Q: One residue stands out on this target, a MoaD/ThiS family protein from Thermocrinis: a phenylalanine on a strand, with acidic and basic side chains close by. The binder is an antibody Fv, and both chains are numbered sequentially from their first residue. The target and the starting binder are:
Target: MRLNLHYRGKLIHLDIDKEEITVRDILNKLNLSRDYAFVIVNGEIAEEHQVVSAQDDIKVINAISGG
Starting binder, HC then LC: VH: QVQLQESGPGLVKPSETLSLTCAVSGYSISSGYLWGWIRQPPGKGLEWIGSIIEIEATAYNPSLKSRVTISVDTSKNQFSLKLSSVTAADTAVYYCAGGRLNEVPKLNWGQGTLVTVSS VL: QSVLTQPPSVSAAPGQKVTISCSGSSSNMGDYSVSWYQQLPGTAPKKLIYDNNQRLSGIPDRFSGSKSGTSATLGITGLQTGDEADYYCGTRRNPAREVFGGGTKLEIK

Predicted complex (target, then binder):
Amino acid sequence: MRLNLHYRGKLIHLDIDKEEITVRDILNKLNLSRDYAFVIVNGEIAEEHQVVSAQDDIKVINAISGG
Amino acid sequence: QVQLQESGPGLVKPSETLSLTCAVSGYSISSGYLWGWIRQPPGKGLEWIGSIIEIEATAYNPSLKSRVTISVDTSKNQFSLKLSSVTAADTAVYYCAGGRLNEVPKLNWGQGTLVTVSS
Amino acid sequence: QSVLTQPPSVSAAPGQKVTISCSGSSSNMGDYSVSWYQQLPGTAPKKLIYDNNQRLSGIPDRFSGSKSGTSATLGITGLQTGDEADYYCGTRRNPAREVFGGGTKLEIK
């Protein structure tokens, strides 16, 4: 499945070879630590096991990036 | 070292809004990663209410979401809790907690404040 | 609602040791890190252990934590009367949300 998400102020495209994609899969694909990164789905902070779809508004925040 | 101090009314009437403030000292609240509220009904366990992250995004306990608002006042170095339409079930000790990113695994707590909901 | 399971109470004599268990499922504990909190009567919770087995600064080494799969354990040796408290485990679902166990009352008899 291809996901479109916002990361560091840019729209990026991720291809993840799974039928059911979780927030944790997104963080893993981006090589981000679950301790320092989080995902906002449709305006709310998501849990790691939350399933996402291509229709969701997805924003990834990495707190280590300083900013 | 960060210190957190809850303040607000100890008694709230049913159907009114519970309003609490957490004063943050030690550093600017805007340099914090996570600020949140937890409560504990008398004789019961801990319940997470909600948090604000990077002073940008909020998360609320789904069971409370329709009644809860958490906000930040950077000019006063404070964050707050509002819980509307309270009942006796909302009687609890309310704790604020949070800190910078490198402090989150350790989590700093305030001392707690009892709020009683009674006529 | 995902609740981590703890025994309601445990008891032991001064100088003895106890363990307090915290059980979950693959979905609510699995690969999440476990924290442990002590709550003395009338006080705020105090974190003792984070990341399954790491003691916070100032916590004596007679407090220890471990985790295996969906089960976690707090161990306390050399029990003192001041250890009489409620003990909570917690797991963090995301950076903003923590889920707590029901708590265990430790009685020193």
The phenylalanine is F38. What surrounds it, and how far can the answers here be trusted?

A: Beside target F38 lie A37, I40, I45, I61 and A63, which are nonpolar, while D35, E44, E47 and E48 bring negative charge and R24 and R34 positive charge. A binder can therefore use both greasy and charged side chains. Every structure and every outcome here is computed: each effect comes from a structure prediction model's view of the interface, and no experiment has confirmed any of it. The starting binder has no confidently predicted placement on the target.

Q: Start in CDR-H3, with HC L101I+N102S. Are these mutations expected to increase affinity for the target?

A: Yes, an increase is expected, and this becomes the working design. The starting binder offers no reliable contacts for comparison. In the new model, HC I101 rests against target F38 and A63, and HC S102 also meets A63. A nonpolar isoleucine suits those nonpolar neighbours, which may help, but the two mutations came together and can't be credited separately.

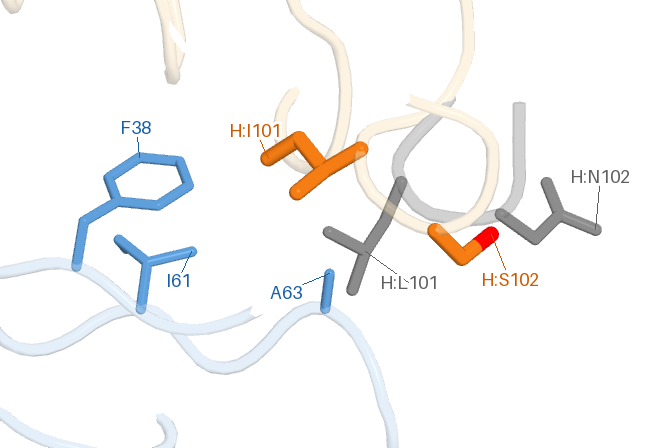
HC L101I+N102S, with the old side chains in gray, the new ones in orange and target residues F38, I61 and A63 in blue; the old binder is laid onto the new pose. The close-ups each come from a single predicted structure, whose polar contacts are dashed; the text counts only contacts that most of the models share.

Q: Now CDR-H2: HC E54I+A59V. What happens to predicted binding if we go with them?

A: It gets weaker, so the working design stays as it was. There, HC E54 only grazes target I61, while HC A59 sits against I45. With both mutations the model no longer settles on a confident placement, and neither new contact can be read. Added greasy bulk evidently isn't enough here, but the pair doesn't show which mutation does the harm.

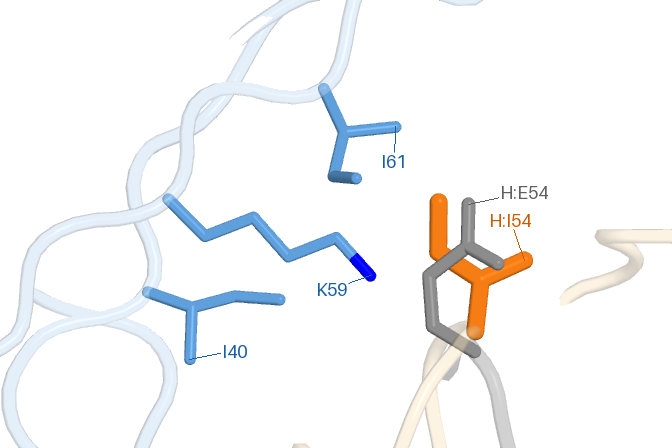
HC E54I near target residues I40, K59 and I61, with the variant laid onto the earlier design's pose.

Q: On the light chain, CDR-L1 has a small serine near target D35. Does LC S33R weaken predicted binding?

A: No, binding looks about the same, and the mutation isn't carried forward. LC S33 has only a marginal contact with D35, whereas R33 forms a salt bridge with it. Opposite charges explain the new contact, but the contacts don't show why it brings no predicted gain.

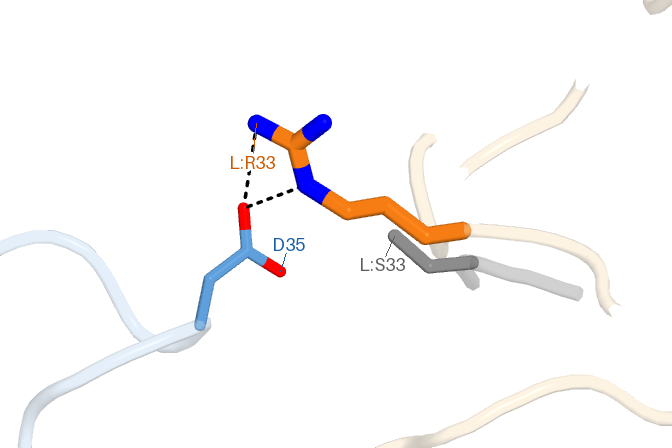
LC S33R beside target D35.

Q: Back in CDR-H2, take HC I53L. Is this variant a predicted improvement over the working design?

A: Yes, a large one, and it becomes the working design. HC I53 touches target F38 and I45; L53 keeps F38 but gives up I45. Meanwhile HC L34, in CDR-H1, gains contact with F38. Leucine and isoleucine are equally greasy and differ in shape, so the benefit may come from a better shared fit around F38.

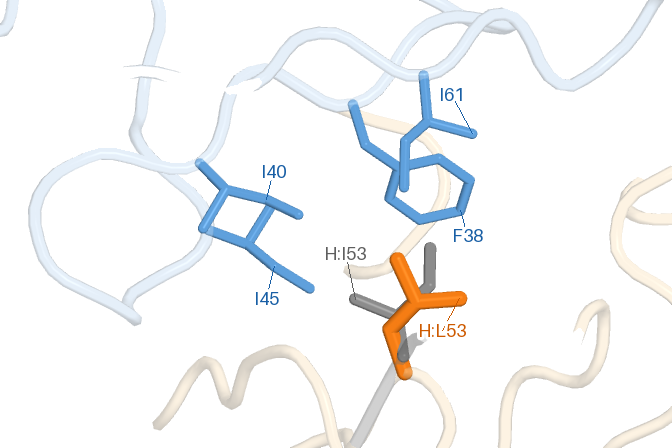
HC I53L with target residues F38, I40, I45 and I61.

Q: Next, HC L34Y+S102N, which alters CDR-H1 and puts the starting asparagine back in CDR-H3. Is the design predicted to gain or lose affinity?

A: It loses affinity, by a large margin in the prediction, and the working design is kept. Before the change, HC L34 lies against target F38 and HC S102 lightly touches A63. Afterwards there is no confident placement. Tyrosine is bulkier and more polar than leucine, which may suit the spot by F38 poorly, but the loss can't be assigned to either mutation alone.

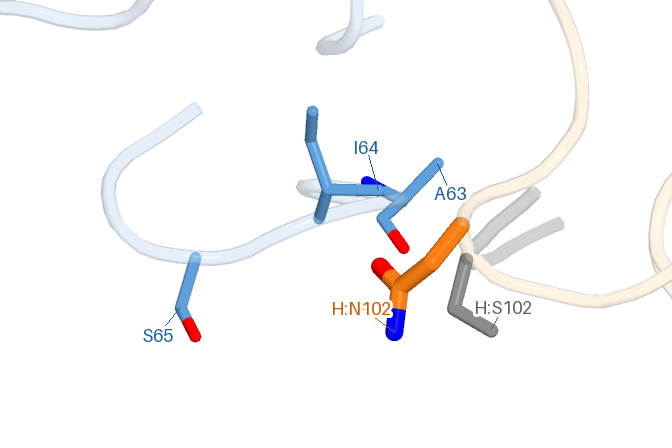
HC S102N with target residues A63, I64 and S65.

Q: In CDR-L3, would LC P95N be a predicted gain or loss for binding?

A: A loss, so P95 stays in the working design. LC P95 lies along target D35, Y36, A37 and F38; N95 makes only faint contact with F38 and I45. Elsewhere, HC L53 picks up I45 and HC E54 picks up I61, but HC L34 lets go of F38 and HC A57 lets go of I45. Losing proline's compact, rigid ring may be what costs the design this broad contact.

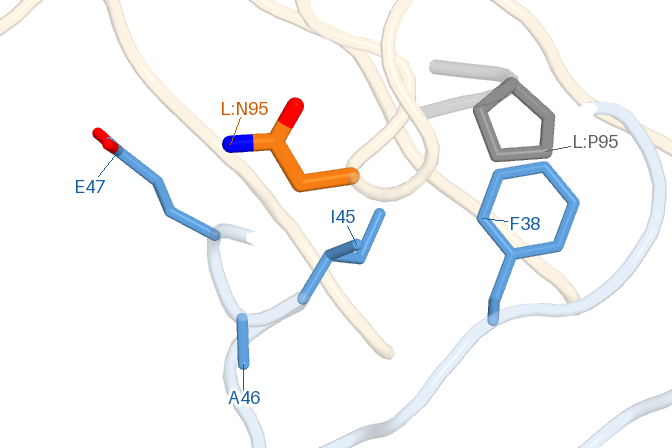
LC P95N with target residues F38, I45, A46 and E47, the old binder laid onto the new pose.

Q: Return to HC position 53 in CDR-H2. Is HC L53N expected to increase affinity?

A: No; a large decrease is expected, and L53 is retained. Both L53 and N53 contact target F38, so the contact itself survives. HC I55 gains I40, while HC A57 loses I45 and LC P95 loses D35. Asparagine is polar, and probably a poorer partner for F38's nonpolar ring than leucine.

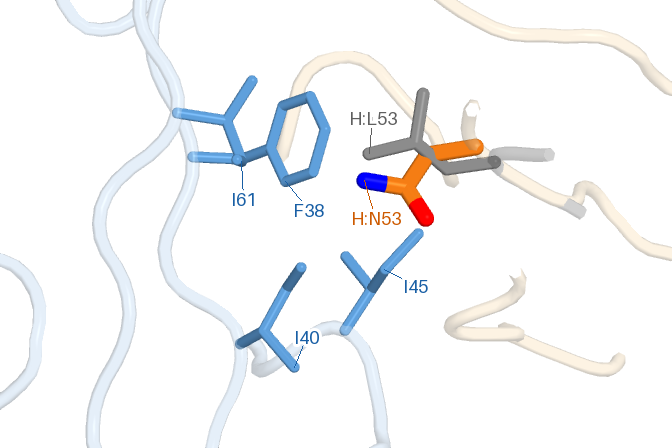
HC L53N with target residues F38, I40, I45 and I61.

Q: In CDR-H1, what happens to predicted binding with HC L34I?

A: It gets weaker, and the working design doesn't change. The side chain touches target F38 before and after. HC L53 even adds I45, and LC Y32 adds E48. These contacts don't explain the drop. Since the two residues are equally greasy, a difference in shape is a possible reason, no more.

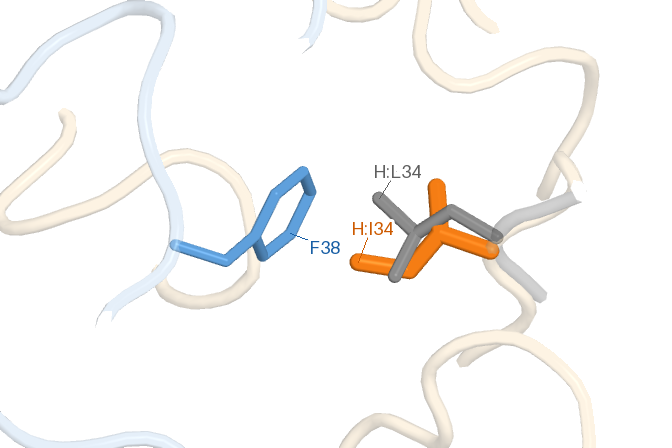
HC L34I beside target F38.

Q: LC position 95 again, now with a greasy replacement. Does LC P95L weaken predicted binding?

A: Yes, it does, and proline stays. L95 still reaches target D35, A37 and F38, but not Y36. Three other contacts go too: HC P105 with Y36, and the hydrogen bonds from LC S33 to D35 and from LC D51 to Y36. Leucine is greasy but flexible, so the loss is again consistent with a need for proline's rigid shape.

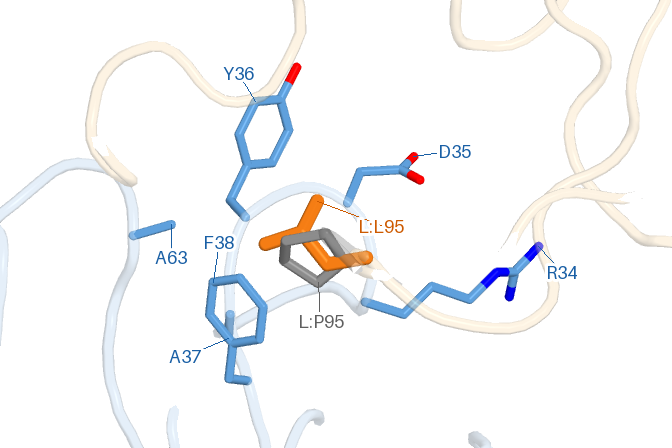
LC P95L with target residues R34, D35, Y36, A37, F38 and A63.

Q: What about two arginines near target D35, LC S33R+P95R? Is the variant a predicted improvement over the working design?

A: No, it's a step backward, and neither mutation is kept. LC S33 has a hydrogen bond to D35; R33 replaces it with a salt bridge and closer packing. The side chain of R95 hydrogen-bonds to D35's backbone and also packs on D35, but position 95 no longer reaches Y36, A37 or F38. Contacts from HC L34 to F38, and from HC P105 and LC D51 to Y36, are lost as well. S33R alone looked neutral in an earlier working design, so P95R is the likelier culprit, though not a proven one.

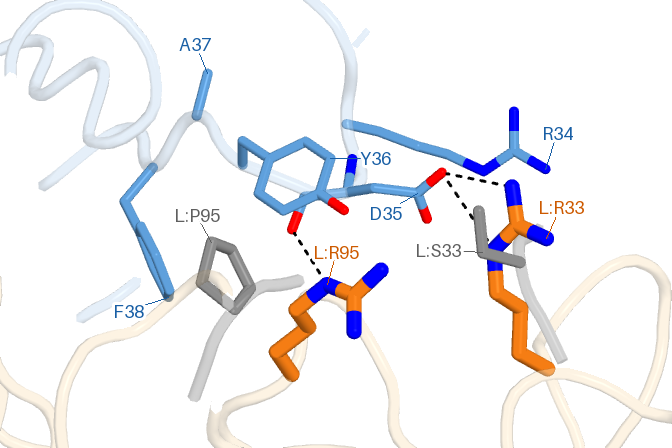
LC S33R+P95R with target residues R34, D35, Y36, A37 and F38.

Q: In CDR-L1, is LC Y32R predicted to gain or lose affinity?

A: It loses affinity, and Y32 stays. LC Y32 lies against target R34. R32 instead makes a salt bridge with E48, but it also sits near R34, which carries the same positive charge. That repulsion may outweigh the new attraction.

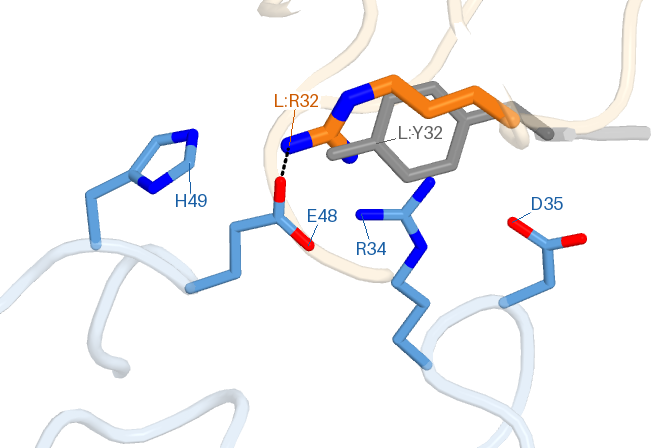
LC Y32R with target residues R34, D35, E48 and H49.

Q: CDR-L3 has an arginine near target E47. Would LC R93S be a predicted gain or loss?

A: A loss, so R93 stays. In the working design it only brushes target R34 and E47, while S93 forms a hydrogen bond to E47. One new hydrogen bond doesn't rescue the design. Giving up a positive charge close to the acidic E47 may be the cost.

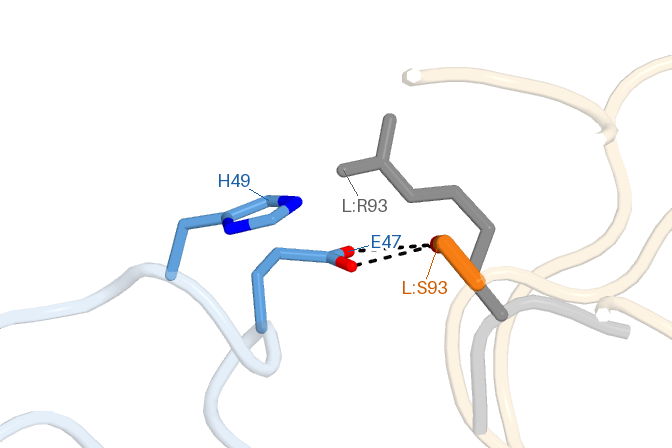
LC R93S with target residues E47 and H49.

Q: In CDR-H3, is HC V104I expected to increase affinity?

A: Yes, an increase is expected, and this becomes the working design. HC V104 barely meets target D35, whereas I104 packs against Y36 and F38. Isoleucine is slightly larger and just as nonpolar, which probably helps it cover those two aromatic residues.

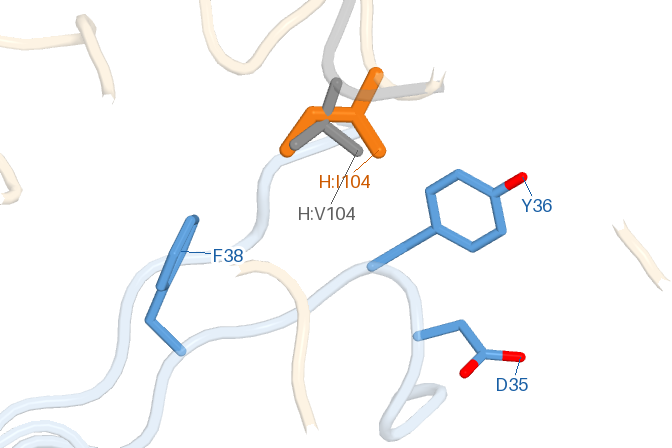
HC V104I with target residues D35, Y36 and F38.

Q: What happens to predicted binding if LC P95F puts an aromatic ring in CDR-L3?

A: It gets much weaker, and P95 remains. Proline's contacts with target D35, Y36, A37 and F38 vanish, and F95 finds no steady partner. HC L53 gains I45 and HC E54 gains I61, but HC L34 loses F38, HC E56 loses I61 and HC A57 loses E44. Phenylalanine is much bulkier than proline and may simply not fit.

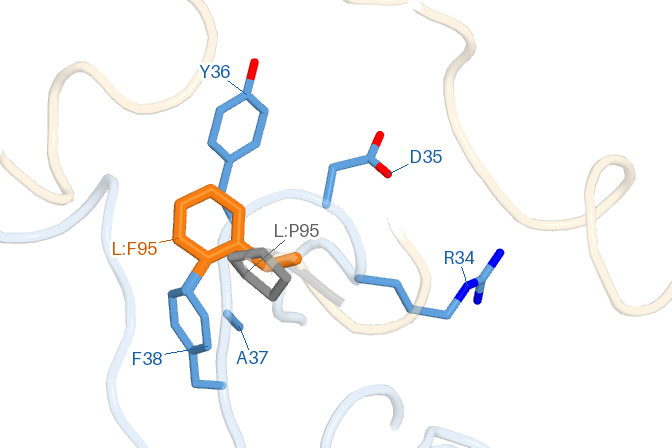
LC P95F with target residues R34, D35, Y36, A37 and F38.

Q: Does LC R93W, also in CDR-L3, weaken predicted binding?

A: Yes, it does, and R93 is kept. The arginine packs against target E47; the tryptophan only skims E47 and R34. Its large ring brings no positive charge to set against E47, which may be why it falls short.

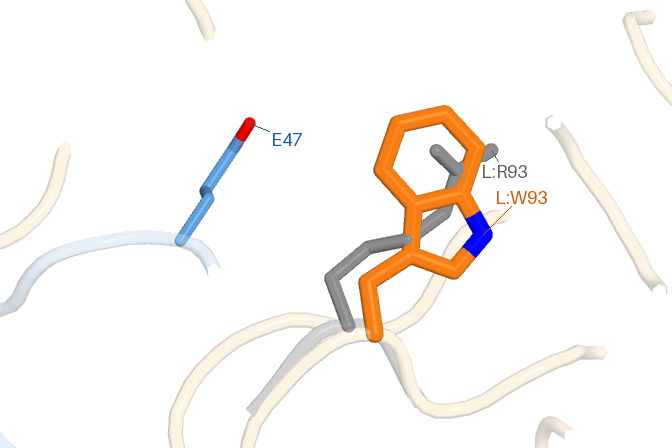
LC R93W beside target E47.

Q: Which design comes out on top?

A: The one reached with HC V104I. It differs from the starting binder by HC I53L, L101I, N102S and V104I, and is predicted to be far better, with moderate confidence in its interface.
Final binder, HC then LC: VH: QVQLQESGPGLVKPSETLSLTCAVSGYSISSGYLWGWIRQPPGKGLEWIGSILEIEATAYNPSLKSRVTISVDTSKNQFSLKLSSVTAADTAVYYCAGGRISEIPKLNWGQGTLVTVSS VL: QSVLTQPPSVSAAPGQKVTISCSGSSSNMGDYSVSWYQQLPGTAPKKLIYDNNQRLSGIPDRFSGSKSGTSATLGITGLQTGDEADYYCGTRRNPAREVFGGGTKLEIK

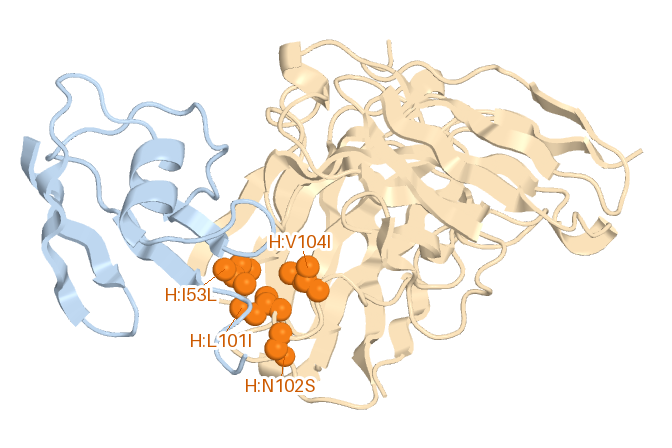
The whole final complex, with the target in pale blue, the binder in pale orange and the side chains that differ from the start as orange spheres.

Q: So what does this target want from a binder?

A: The predictions favor a nonpolar cluster around target F38: HC L34, L53, I101 and I104, joined by LC P95. Leucine is preferred to isoleucine at HC 53 and 34, and to asparagine at 53. At HC 104, isoleucine is preferred to valine. LC 95 favors proline: asparagine, leucine and phenylalanine each lose, and arginine loses when paired with S33R.

Around this cluster, charge should match the target. LC R93 and R97 face E47, HC K65 pairs with E44, and LC D31 pairs with R24; of these, only R93 was varied, and both serine and tryptophan did worse. LC Y32 suits R34 better than arginine does. At LC 33, a salt bridge to D35 adds no predicted benefit over serine.

What to avoid is polarity at HC 53, any of the tested replacements for LC P95, and positive charge beside R34. Some doubts remain: HC L34Y was tried only with S102N, HC E54I only with A59V, and HC L101I only with N102S, so their separate effects are unknown.